# Reading an antibody interface with a Par3/HAL N-terminal domain

The surface this antibody Fv covers is a stretch of β-strands, with adjoining loops and part of a helix, where aromatic side chains lie among several arginines. It belongs to a Par3/HAL N-terminal domain-containing protein from Protostomia. Every structure and binding effect described here is computed, not measured.

The target sequence: MKVSVRVRGEWLAVPCRDGRQTVRWLGEEALRRYMKLKPSSFLDGRTEKVYQVRKTRGGAIIDGDDIIRNVLDDNEFLSVGTCRAITEKQTRAPP

The starting antibody: VH: EVQLVESGGGLVKPGGSLRLSCAASGFTFSNYYMHWVRQTPEKRLEWVATIDEDGDETYFPDSVKGRFTISRDNAKNSLYLQMNSLRAEDTAVYYCARDEDAGSGDADGGMDVWGQGTTVTVSS VL: DIVMTQTPLSLSVTPGQPASISCKSSQRHLGDYMILMVNWYLQKPGQSPQLLIYYTSNRESGVPDRFSGSGSGTDFTLKISRVEAEDVGVYYCMQVQLHKLTFGGGTKVEIK

Predicted complex (target, then binder):
């Protein structure tokens, strides 16, 4: 199975194979793919972290511990919320 | 009923300024990214500005960057576009539009609600 | 900057006949990870634009099933299986990348 994941304004294809990974893994995989698209100047010694995975339309938050195939269909549209390392203000990364 | 109503359009000379308003009703305004989109006399649609839910992040195309400012007042359910240093090519009908991806933290450009538009004419 | 190119610029269609509109993005494809998504809007005469299709192929609520969107890579298509009088207007495709919204030049659909 494959899902479409939006990370910081970019749509990414994220293959999930048989969907046995967690939603947390999915968010982290999407972020990792996003970071490969960015130039090396973006890697200023800070890391982005996933704090949330949600369905893009409607905004339903999906539990990171859920198994992908149990809560998502093939070709779902998801959004990943990211935040920077703790030394920056994280006003856009609510708990 | 979900509604957006623009106002503040008019005739202005090149180099002038104008402030547009958009009144929102029928939905929780503070949950949504908002856009300004304009339509030129040639019927082209052009994106003008985007603002996130609380006004912390704003985005503009190069054609208006530094001249236009977008703001919102969530207590008044109102969106604003401040346009400075106006040029003839800014002549258009200006729409405010809601991005339907409420609460995601990113705009997806699915503008499901549009206002009726307000006309700005920049002419000598 | 992205350019969205629509063809044709106009269509004159006999009622009940199909119509097809093409939209092509100039965006560079950066590999297998990246997906380009297109939304479609209709502006009927005297009205504001209305959303028809989001994420390339998904119909907005209330849009008739005679409208379908498709595409892959940088090439996208809107099809109307049977054009009706209420379908006249200007159709626009639109792409979002890095918070930038880019519209196509529009395709005018008329009944002949």
């Amino acid at each position: 199975m494959k899902v479409s994941v939006r990370v910081r304004g970019e749509w990414l294809a994220v293959p999930c194979r048989d969907g046995r990974q967690t939603v947390r893994w999915l968010g982290e995989e999407a972020l990792r793919r996003y970071m490969k698209l960015k130039p090396s100047s973006f890697l200023d010694g800070r890391t982005e972290k996933v704090y949330q995975v949600r369905k893009t339309r409607g905004g339903a938050i999906i539990d990171g511990d859920d198994i992908i195939r149990n809560v998502l269909d093939d070709n779902e549209f998801l959004s990943v919320g990211t935040c920077r390392a703790i030394t920056e203000k994280q006003t856009r990364a609510p708990p | 009923e979900v509604q957006l109503v623009e106002s503040g359009g008019g005739l202005v000379k090149p180099g002038g300024s104008l402030r547009l308003s958009c009144a929102a009703s029928g939905f929780t305004f503070s949950n949504y990214y908002m856009h300004w989109v304009r339509q030129t006399p040639e019927k082209r649609l052009e994106w003008v500005a985007t603002i996130d839910e609380d006004g912390d992040e704003t985005y503009f195309p190069d054609s208006v960057k530094g001249r236009f400012t977008i703001s919102r007042d969530n207590a008044k359910n109102s969106l604003y576009l401040q346009m400075n240093s106006l040029r003839a090519e800014d002549t258009a009908v200006y729409y405010c539009a809601r991005d339907e991806d409420a609460g995601s933290g990113d705009a997806d450009g699915g503008m499901d609600v549009w206002g009726q538009g307000t006309t700005v004419t920049v002419s000598s | 900057d992205i350019v969205m190119t629509q063809t044709p610029l106009s269509l004159s269609v006999t009622p009940g006949q199909p119509a097809s509109i093409s939209c092509k993005s100039s965006q560079r494809h950066l590999g297998d990870y990246m997906i380009l998504m297109v939304n479609w809007y209709l502006q009927k005469p005297g009205q504001s634009p209305q959303l028809l299709i989001y994420y390339t192929s998904n119909r907005e609520s209330g849009v008739p099933d005679r409208f379908s969107g498709s595409g892959s890579g940088t090439d996208f298509t809107l099809k109307i299986s049977r054009v009706e009088a209420e379908d006249v207007g200007v159709y626009y495709c639109m792409q979002v990348q890095l918070h930038k919204l880019t519209f196509g030049g529009g395709t005018k659909v008329e009944i002949k």

HC and LC mark the antibody's heavy and light chains, each numbered sequentially. Every mutant is built on, and compared with, the best design so far, called the incumbent.

## 1. LC position 98

Would L to W at LC position 98 be a gain or a loss for binding? Neither, by prediction.

In CDR-L3, the leucine only grazes target R8, G9 and E10. Tryptophan rests against target E10, Y34, K38 and P39 and adds a backbone hydrogen bond to E10. More contact need not mean a better design, and the start remains the incumbent.

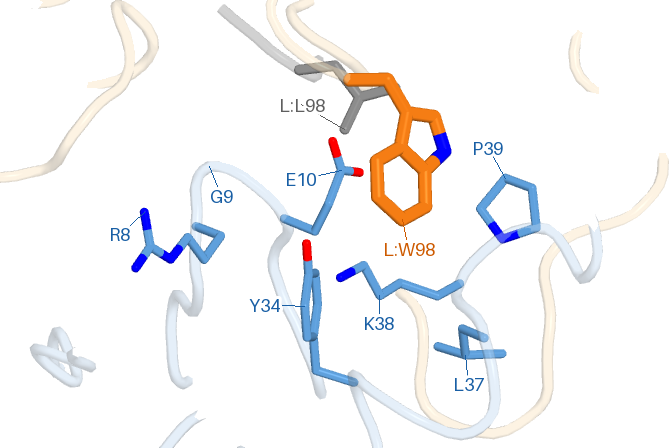
L to W at LC position 98, with the old side chain gray, the new one orange, and target residues including E10, Y34 and K38 blue. These views use one predicted model apiece and draw its polar contacts as dashes; the text counts only contacts that most of the models share.

## 2. LC position 33

How does Y to F at LC position 33 compare with the incumbent? Its predicted affinity is a close match.

Both CDR-L1 rings lie against target R33, and both residues pair their backbone with target A13. The hydroxyl seems dispensable, though the mutant also gains a backbone bond between HC A102 and target T56. Tyrosine stays.

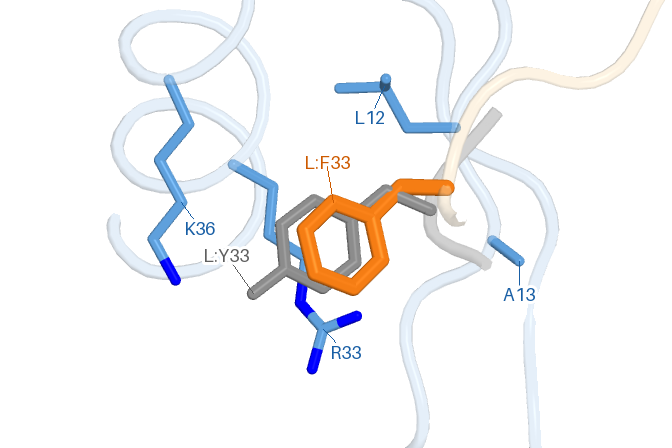
Y to F at LC position 33, beside target A13 and R33.

## 3. HC 103 with LC 34, 37 and 98

Is affinity lost or gained with G to E at HC position 103 plus, in the LC, M to L at 34, M to I at 37 and L to R at 98? The prediction shows neither, and none is kept.

The first three positions retain their contacts, including LC 37 against target W11 and F77. LC R98 forms a salt bridge with target E10 but approaches the positive target K38, so attraction and repulsion may cancel.

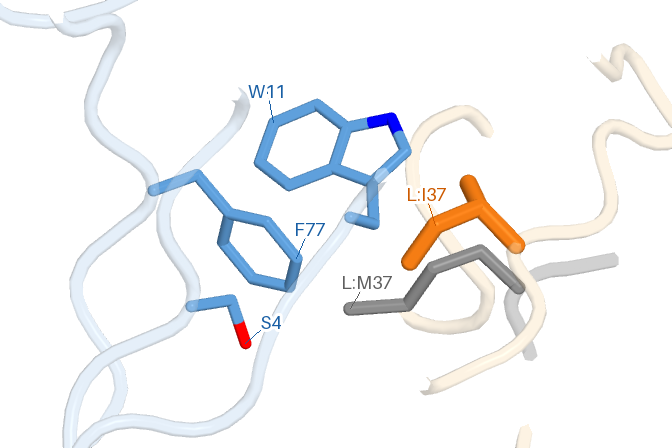
M to I at LC position 37, beside target W11 and F77.

## 4. LC position 55

Is it true that Y to L at LC position 55 would leave binding unaffected? No, binding is predicted to drop.

This CDR-L2 tyrosine touches target W11, T56, R57 and F77. The mutant has no reliable pose, but leucine plausibly cannot span what the broad ring covers.

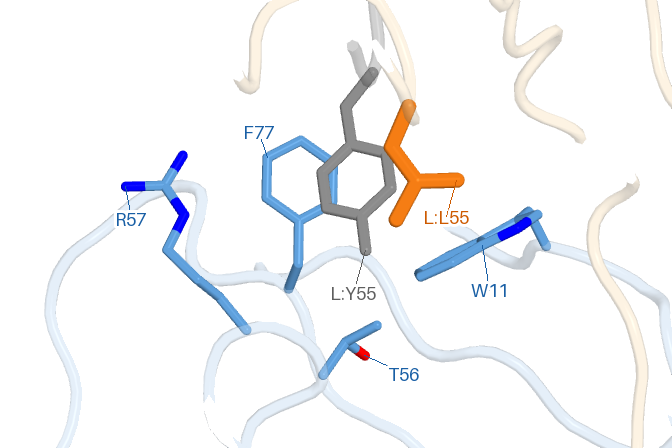
Y to L at LC position 55, among target W11, T56, R57 and F77.

## 5. LC position 37

What verdict describes the predicted effect of M to G at LC position 37? Decline, and a steep one.

Methionine nestles against target W11 and F77. The mutant cannot be placed with confidence; glycine probably leaves those rings uncovered and may loosen CDR-L1.

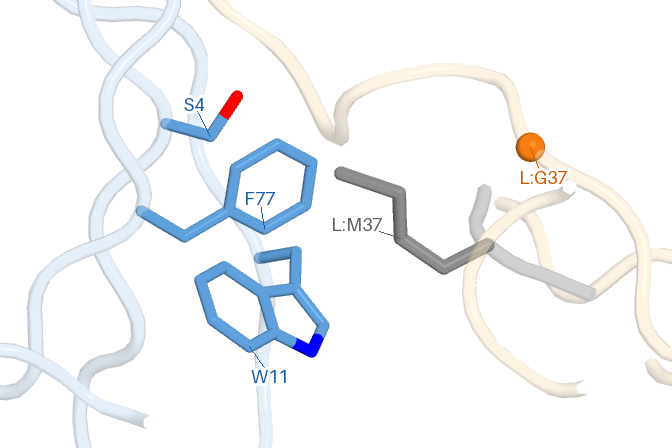
M to G at LC position 37, near target S4, W11 and F77.

## 6. HC 102 and 107 with LC 34 and 35

Is binding increased, decreased or unchanged by A to N at HC position 102, A to E at HC 107, M to Q at LC 34 and I to Y at LC 35? Decreased, in the prediction.

LC I35 pairs its backbone with target W11 and fits against target W11, L12 and A13. Tyrosine might crowd that spot, but with four substitutions and an uncertain pose, the cause stays open.

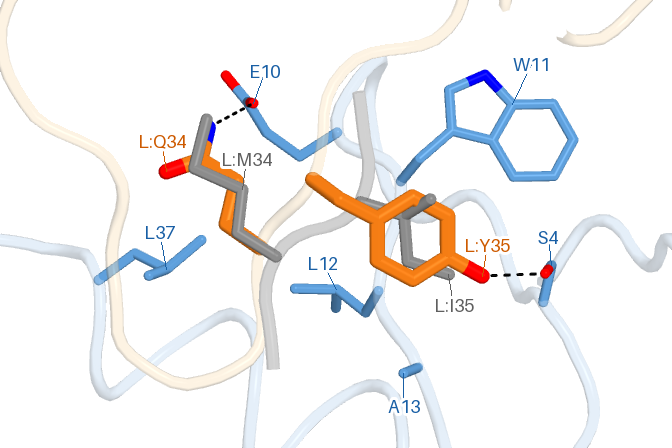
I to Y at LC position 35 and M to Q at 34, near target E10, W11 and L12.

## 7. HC 104 with LC 33, 34 and 54

Would S to R at HC position 104, with Y to L at LC 33, M to L at LC 34 and Y to W at LC 54, be a gain or a loss? A predicted loss.

HC S104 sits near target R54, where another arginine could be repelled. The replaced tyrosines lie against target R33 and R57. No dependable pose emerges, and no single substitution can be blamed.

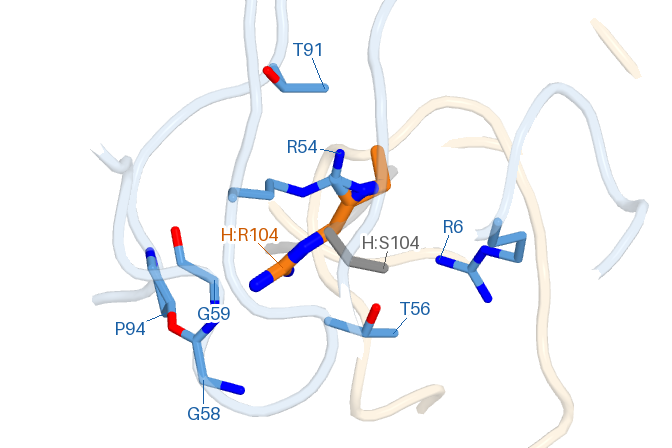
S to R at HC position 104, near target R6, R54 and T56.

## 8. HC position 57

How does E to W at HC position 57 measure up to the incumbent? The two are about level in computed affinity.

The CDR-H2 glutamate has no stable partner. Tryptophan reaches P94 near the target's C-terminus, apparently too peripheral to matter, and is not retained.

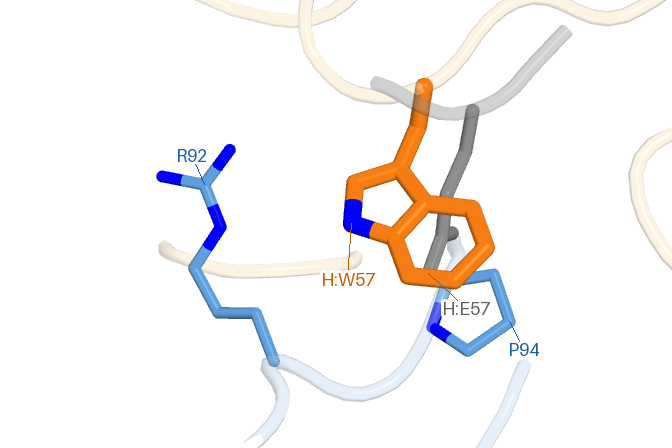
E to W at HC position 57, beside target R92 and P94.

## 9. HC 102 with LC 33, 35 and 37

Does the antibody lose or gain affinity with A to E at HC position 102, Y to R at LC 33, I to L at LC 35 and M to E at LC 37? It is predicted to lose a great deal.

The mutant's pose is unresolved. In the incumbent's arrangement, LC E37 would press a charge against target W11 and F77, while LC R33 would face target R33. Either could hurt, but neither is tested alone.

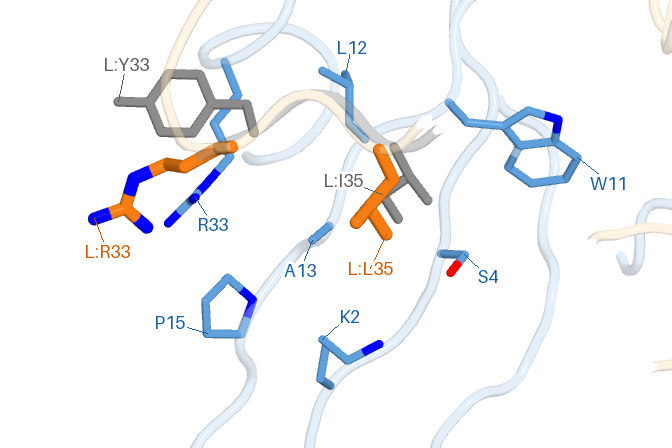
I to L at LC position 35 and Y to R at 33, near target W11, A13 and R33.

## 10. HC 57 and 101 with LC 35 and 55

Would binding be unaffected by E to Y at HC position 57, D to M at HC 101, I to F at LC 35 and Y to D at LC 55? No, it is expected to fall.

The ring at LC 55, which covers target W11 and F77, is removed as in mutant 4. That may contribute, though the other substitutions and the lack of a trustworthy pose leave room for doubt.

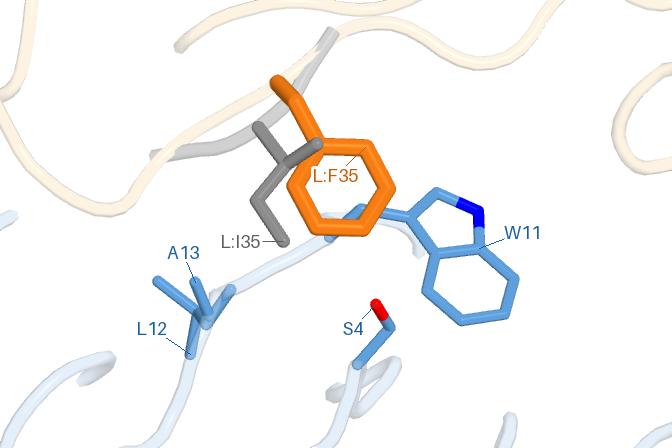
I to F at LC position 35, beside target W11, L12 and A13.

## 11. HC position 104

What is predicted for S to F at HC position 104? Improvement, making this the new incumbent.

The CDR-H3 serine merely brushes target R54, T56 and S79. Phenylalanine settles against target Y51, Q52, R54, S79, V80 and G81, probably burying strand surface that serine leaves open. Nearby, HC G103 shifts its backbone hydrogen bond from target R54 to R6, and HC A102 gains one with target T56.

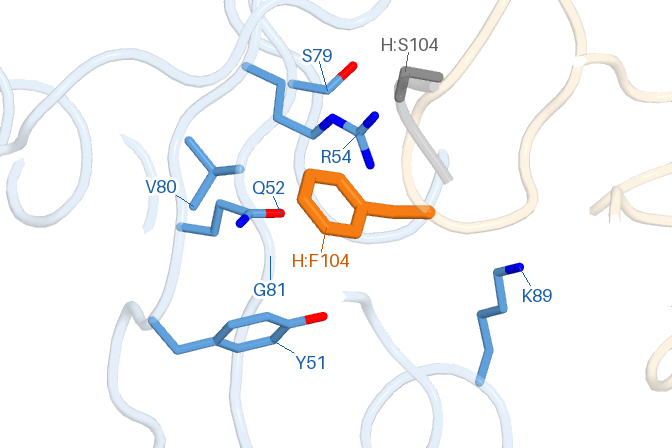
S to F at HC position 104 near target Y51, R54 and V80, with the old binder overlaid on the new pose.

## 12. HC position 108

Does D to Y at HC position 108 leave binding increased, decreased or unchanged? Increased, as modelled, so it carries forward.

In the incumbent, aspartate forms a salt bridge with target R6 and a hydrogen bond with target W11, whereas tyrosine hardly reaches R6. Other CDR-H3 contacts come and go, and they do not explain the gain.

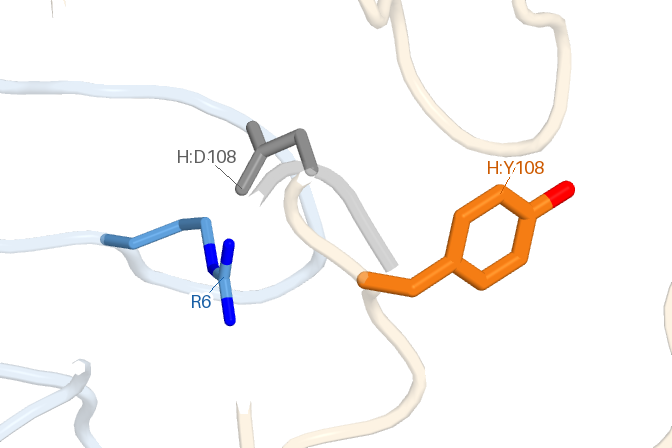
D to Y at HC position 108 near target R6, with the old binder overlaid on the new pose.

## 13. HC 101, 106 and 108 with LC 37

Would D to F at HC position 101, D to E at HC 106, Y to D at HC 108 and M to L at LC 37 be a gain or a loss? A predicted gain, and all four enter the incumbent.

HC F101 trades a salt bridge with target R6 for a backbone hydrogen bond and lies against target T56 and R57. HC D108 recovers its bridge to R6, while HC E106 reaches target R6, R8 and G9. LC L37 still covers target W11 and F77. Surrounding R6 more fully may help, but the credit belongs to the set.

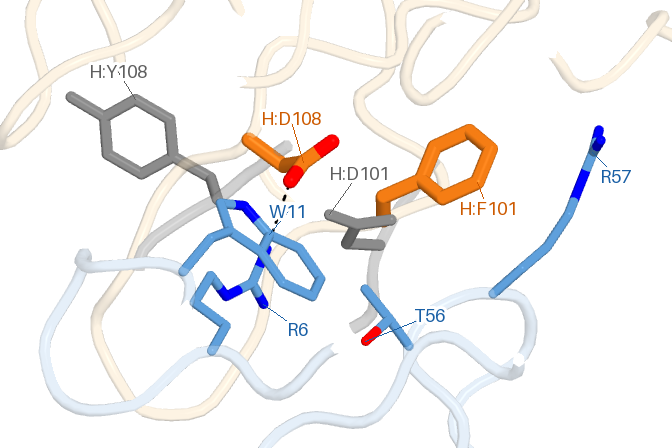
D to F at HC position 101 and Y to D at 108, among target R6, T56 and R57.

## 14. HC position 32

How does Y to F at HC position 32 compare with the incumbent? Their modelled affinities match closely.

Neither CDR-H1 ring steadily touches the target, so the hydroxyl presumably has little to offer. The incumbent stands.

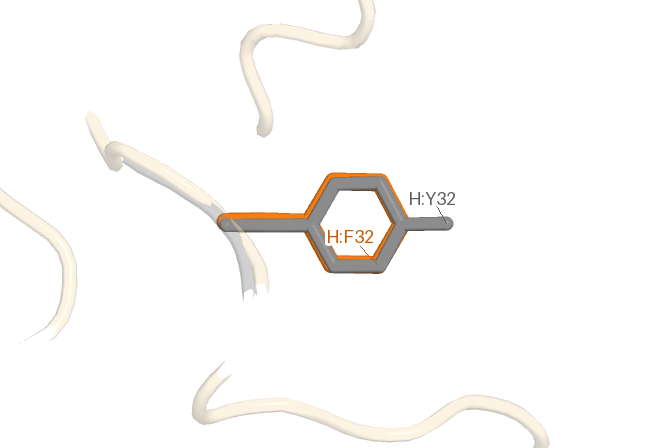
Y to F at HC position 32, with no target residue near enough to draw.

## 15. LC position 97

Does Q to R at LC position 97 lose or gain affinity? Neither is predicted, so glutamine stays.

Neither residue holds a target contact. Elsewhere, HC E100 loses its salt bridge with target R57 while HC E106 gains one with target R6, part of a reshuffle with no apparent net effect.

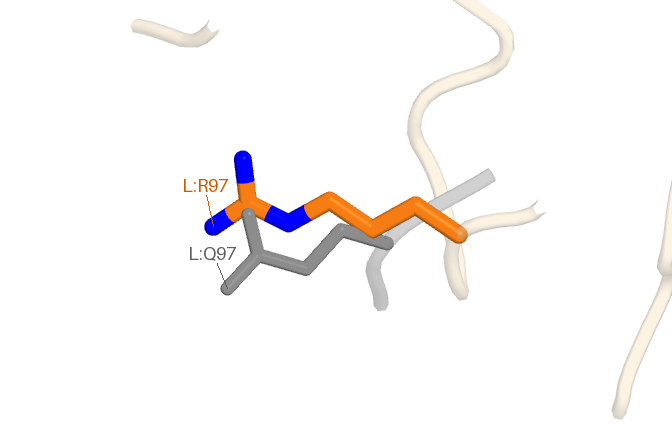
Q to R at LC position 97, with no target residue within drawing range.

## 16. LC position 54

Is it true that Y to Q at LC position 54 would leave binding unaffected? No, predicted binding drops sharply.

This framework tyrosine lies against target R57, which glutamine scarcely touches. HC F101 also loses its contact with R57 and its hydrogen bond to target R6. Aromatic faces suit arginine's flat, charged tip, so the tyrosine may position R57 for its other partners.

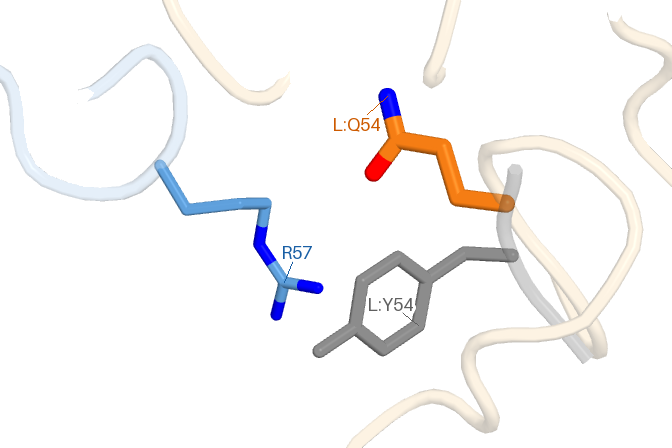
Y to Q at LC position 54, beside target R57.

## 17. HC 102 and 103 with LC 33 and 34

Which word sums up A to W at HC position 102, G to Y at HC 103, Y to I at LC 33 and M to V at LC 34? Decline, predicted to be large.

The LC positions keep their contacts with target A13, R33 and L37. HC W102 skims target R92, and HC Y103 gains contacts with target R54, T56 and G59. These contacts do not explain the loss, though bulky replacements might strain CDR-H3.

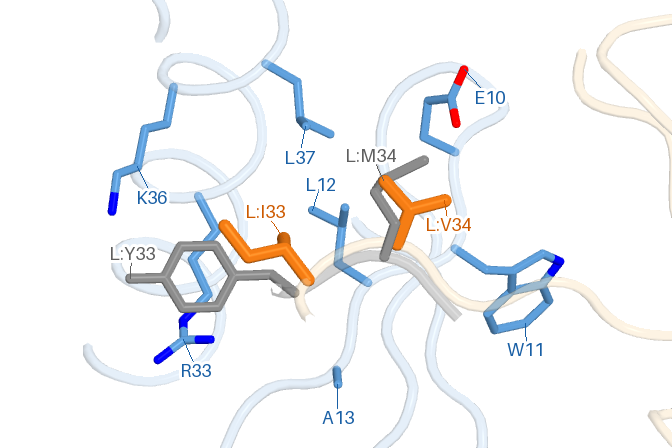
Y to I at LC position 33 and M to V at 34, near target A13, R33 and L37.

## What the target wants

Mutant 13 is the best overall, with far better predicted binding than the start. It carries HC F101, F104 and E106 and LC L37, with HC 108 back at aspartate.

Its sequence: VH: EVQLVESGGGLVKPGGSLRLSCAASGFTFSNYYMHWVRQTPEKRLEWVATIDEDGDETYFPDSVKGRFTISRDNAKNSLYLQMNSLRAEDTAVYYCARDEFAGFGEADGGMDVWGQGTTVTVSS VL: DIVMTQTPLSLSVTPGQPASISCKSSQRHLGDYMILLVNWYLQKPGQSPQLLIYYTSNRESGVPDRFSGSGSGTDFTLKISRVEAEDVGVYYCMQVQLHKLTFGGGTKVEIK

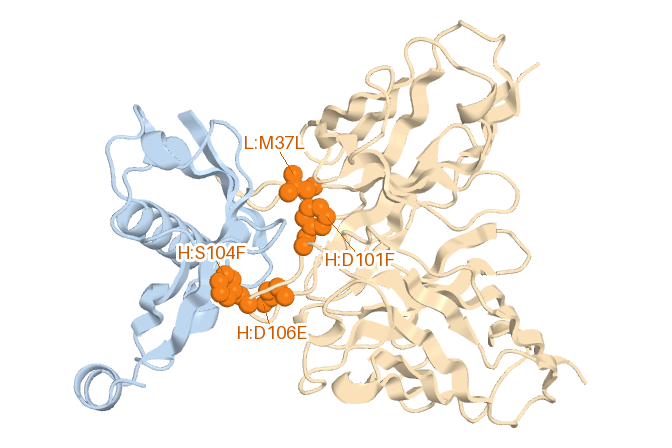
The final complex, with the target pale blue, the binder pale orange and side chains that differ from the start as orange spheres.

The predictions favor hydrophobic cover for target W11 and F77: tyrosine at LC 55, and methionine, isoleucine or leucine at LC 37. Alongside, LC I35 and Y33 pair their backbones with the target strand, and phenylalanine also serves at 33. Around target R57, they favor LC Y54, accompanied by HC F101 and the acidic HC E100 and LC E60.

In CDR-H3, they favor phenylalanine at HC 104, against the strands bearing target Y51 and V80. HC E106 and D108 meet target R6 in the best design, although mutant 12 shows that an acid at 108 is not always preferred.

They disfavor glycine at LC 37 and loss of the rings at LC 54 or 55. Less certainly, since these appear only in combinations, they argue against charge at LC 37, aromatics at LC 35 and large rings at both HC 102 and 103.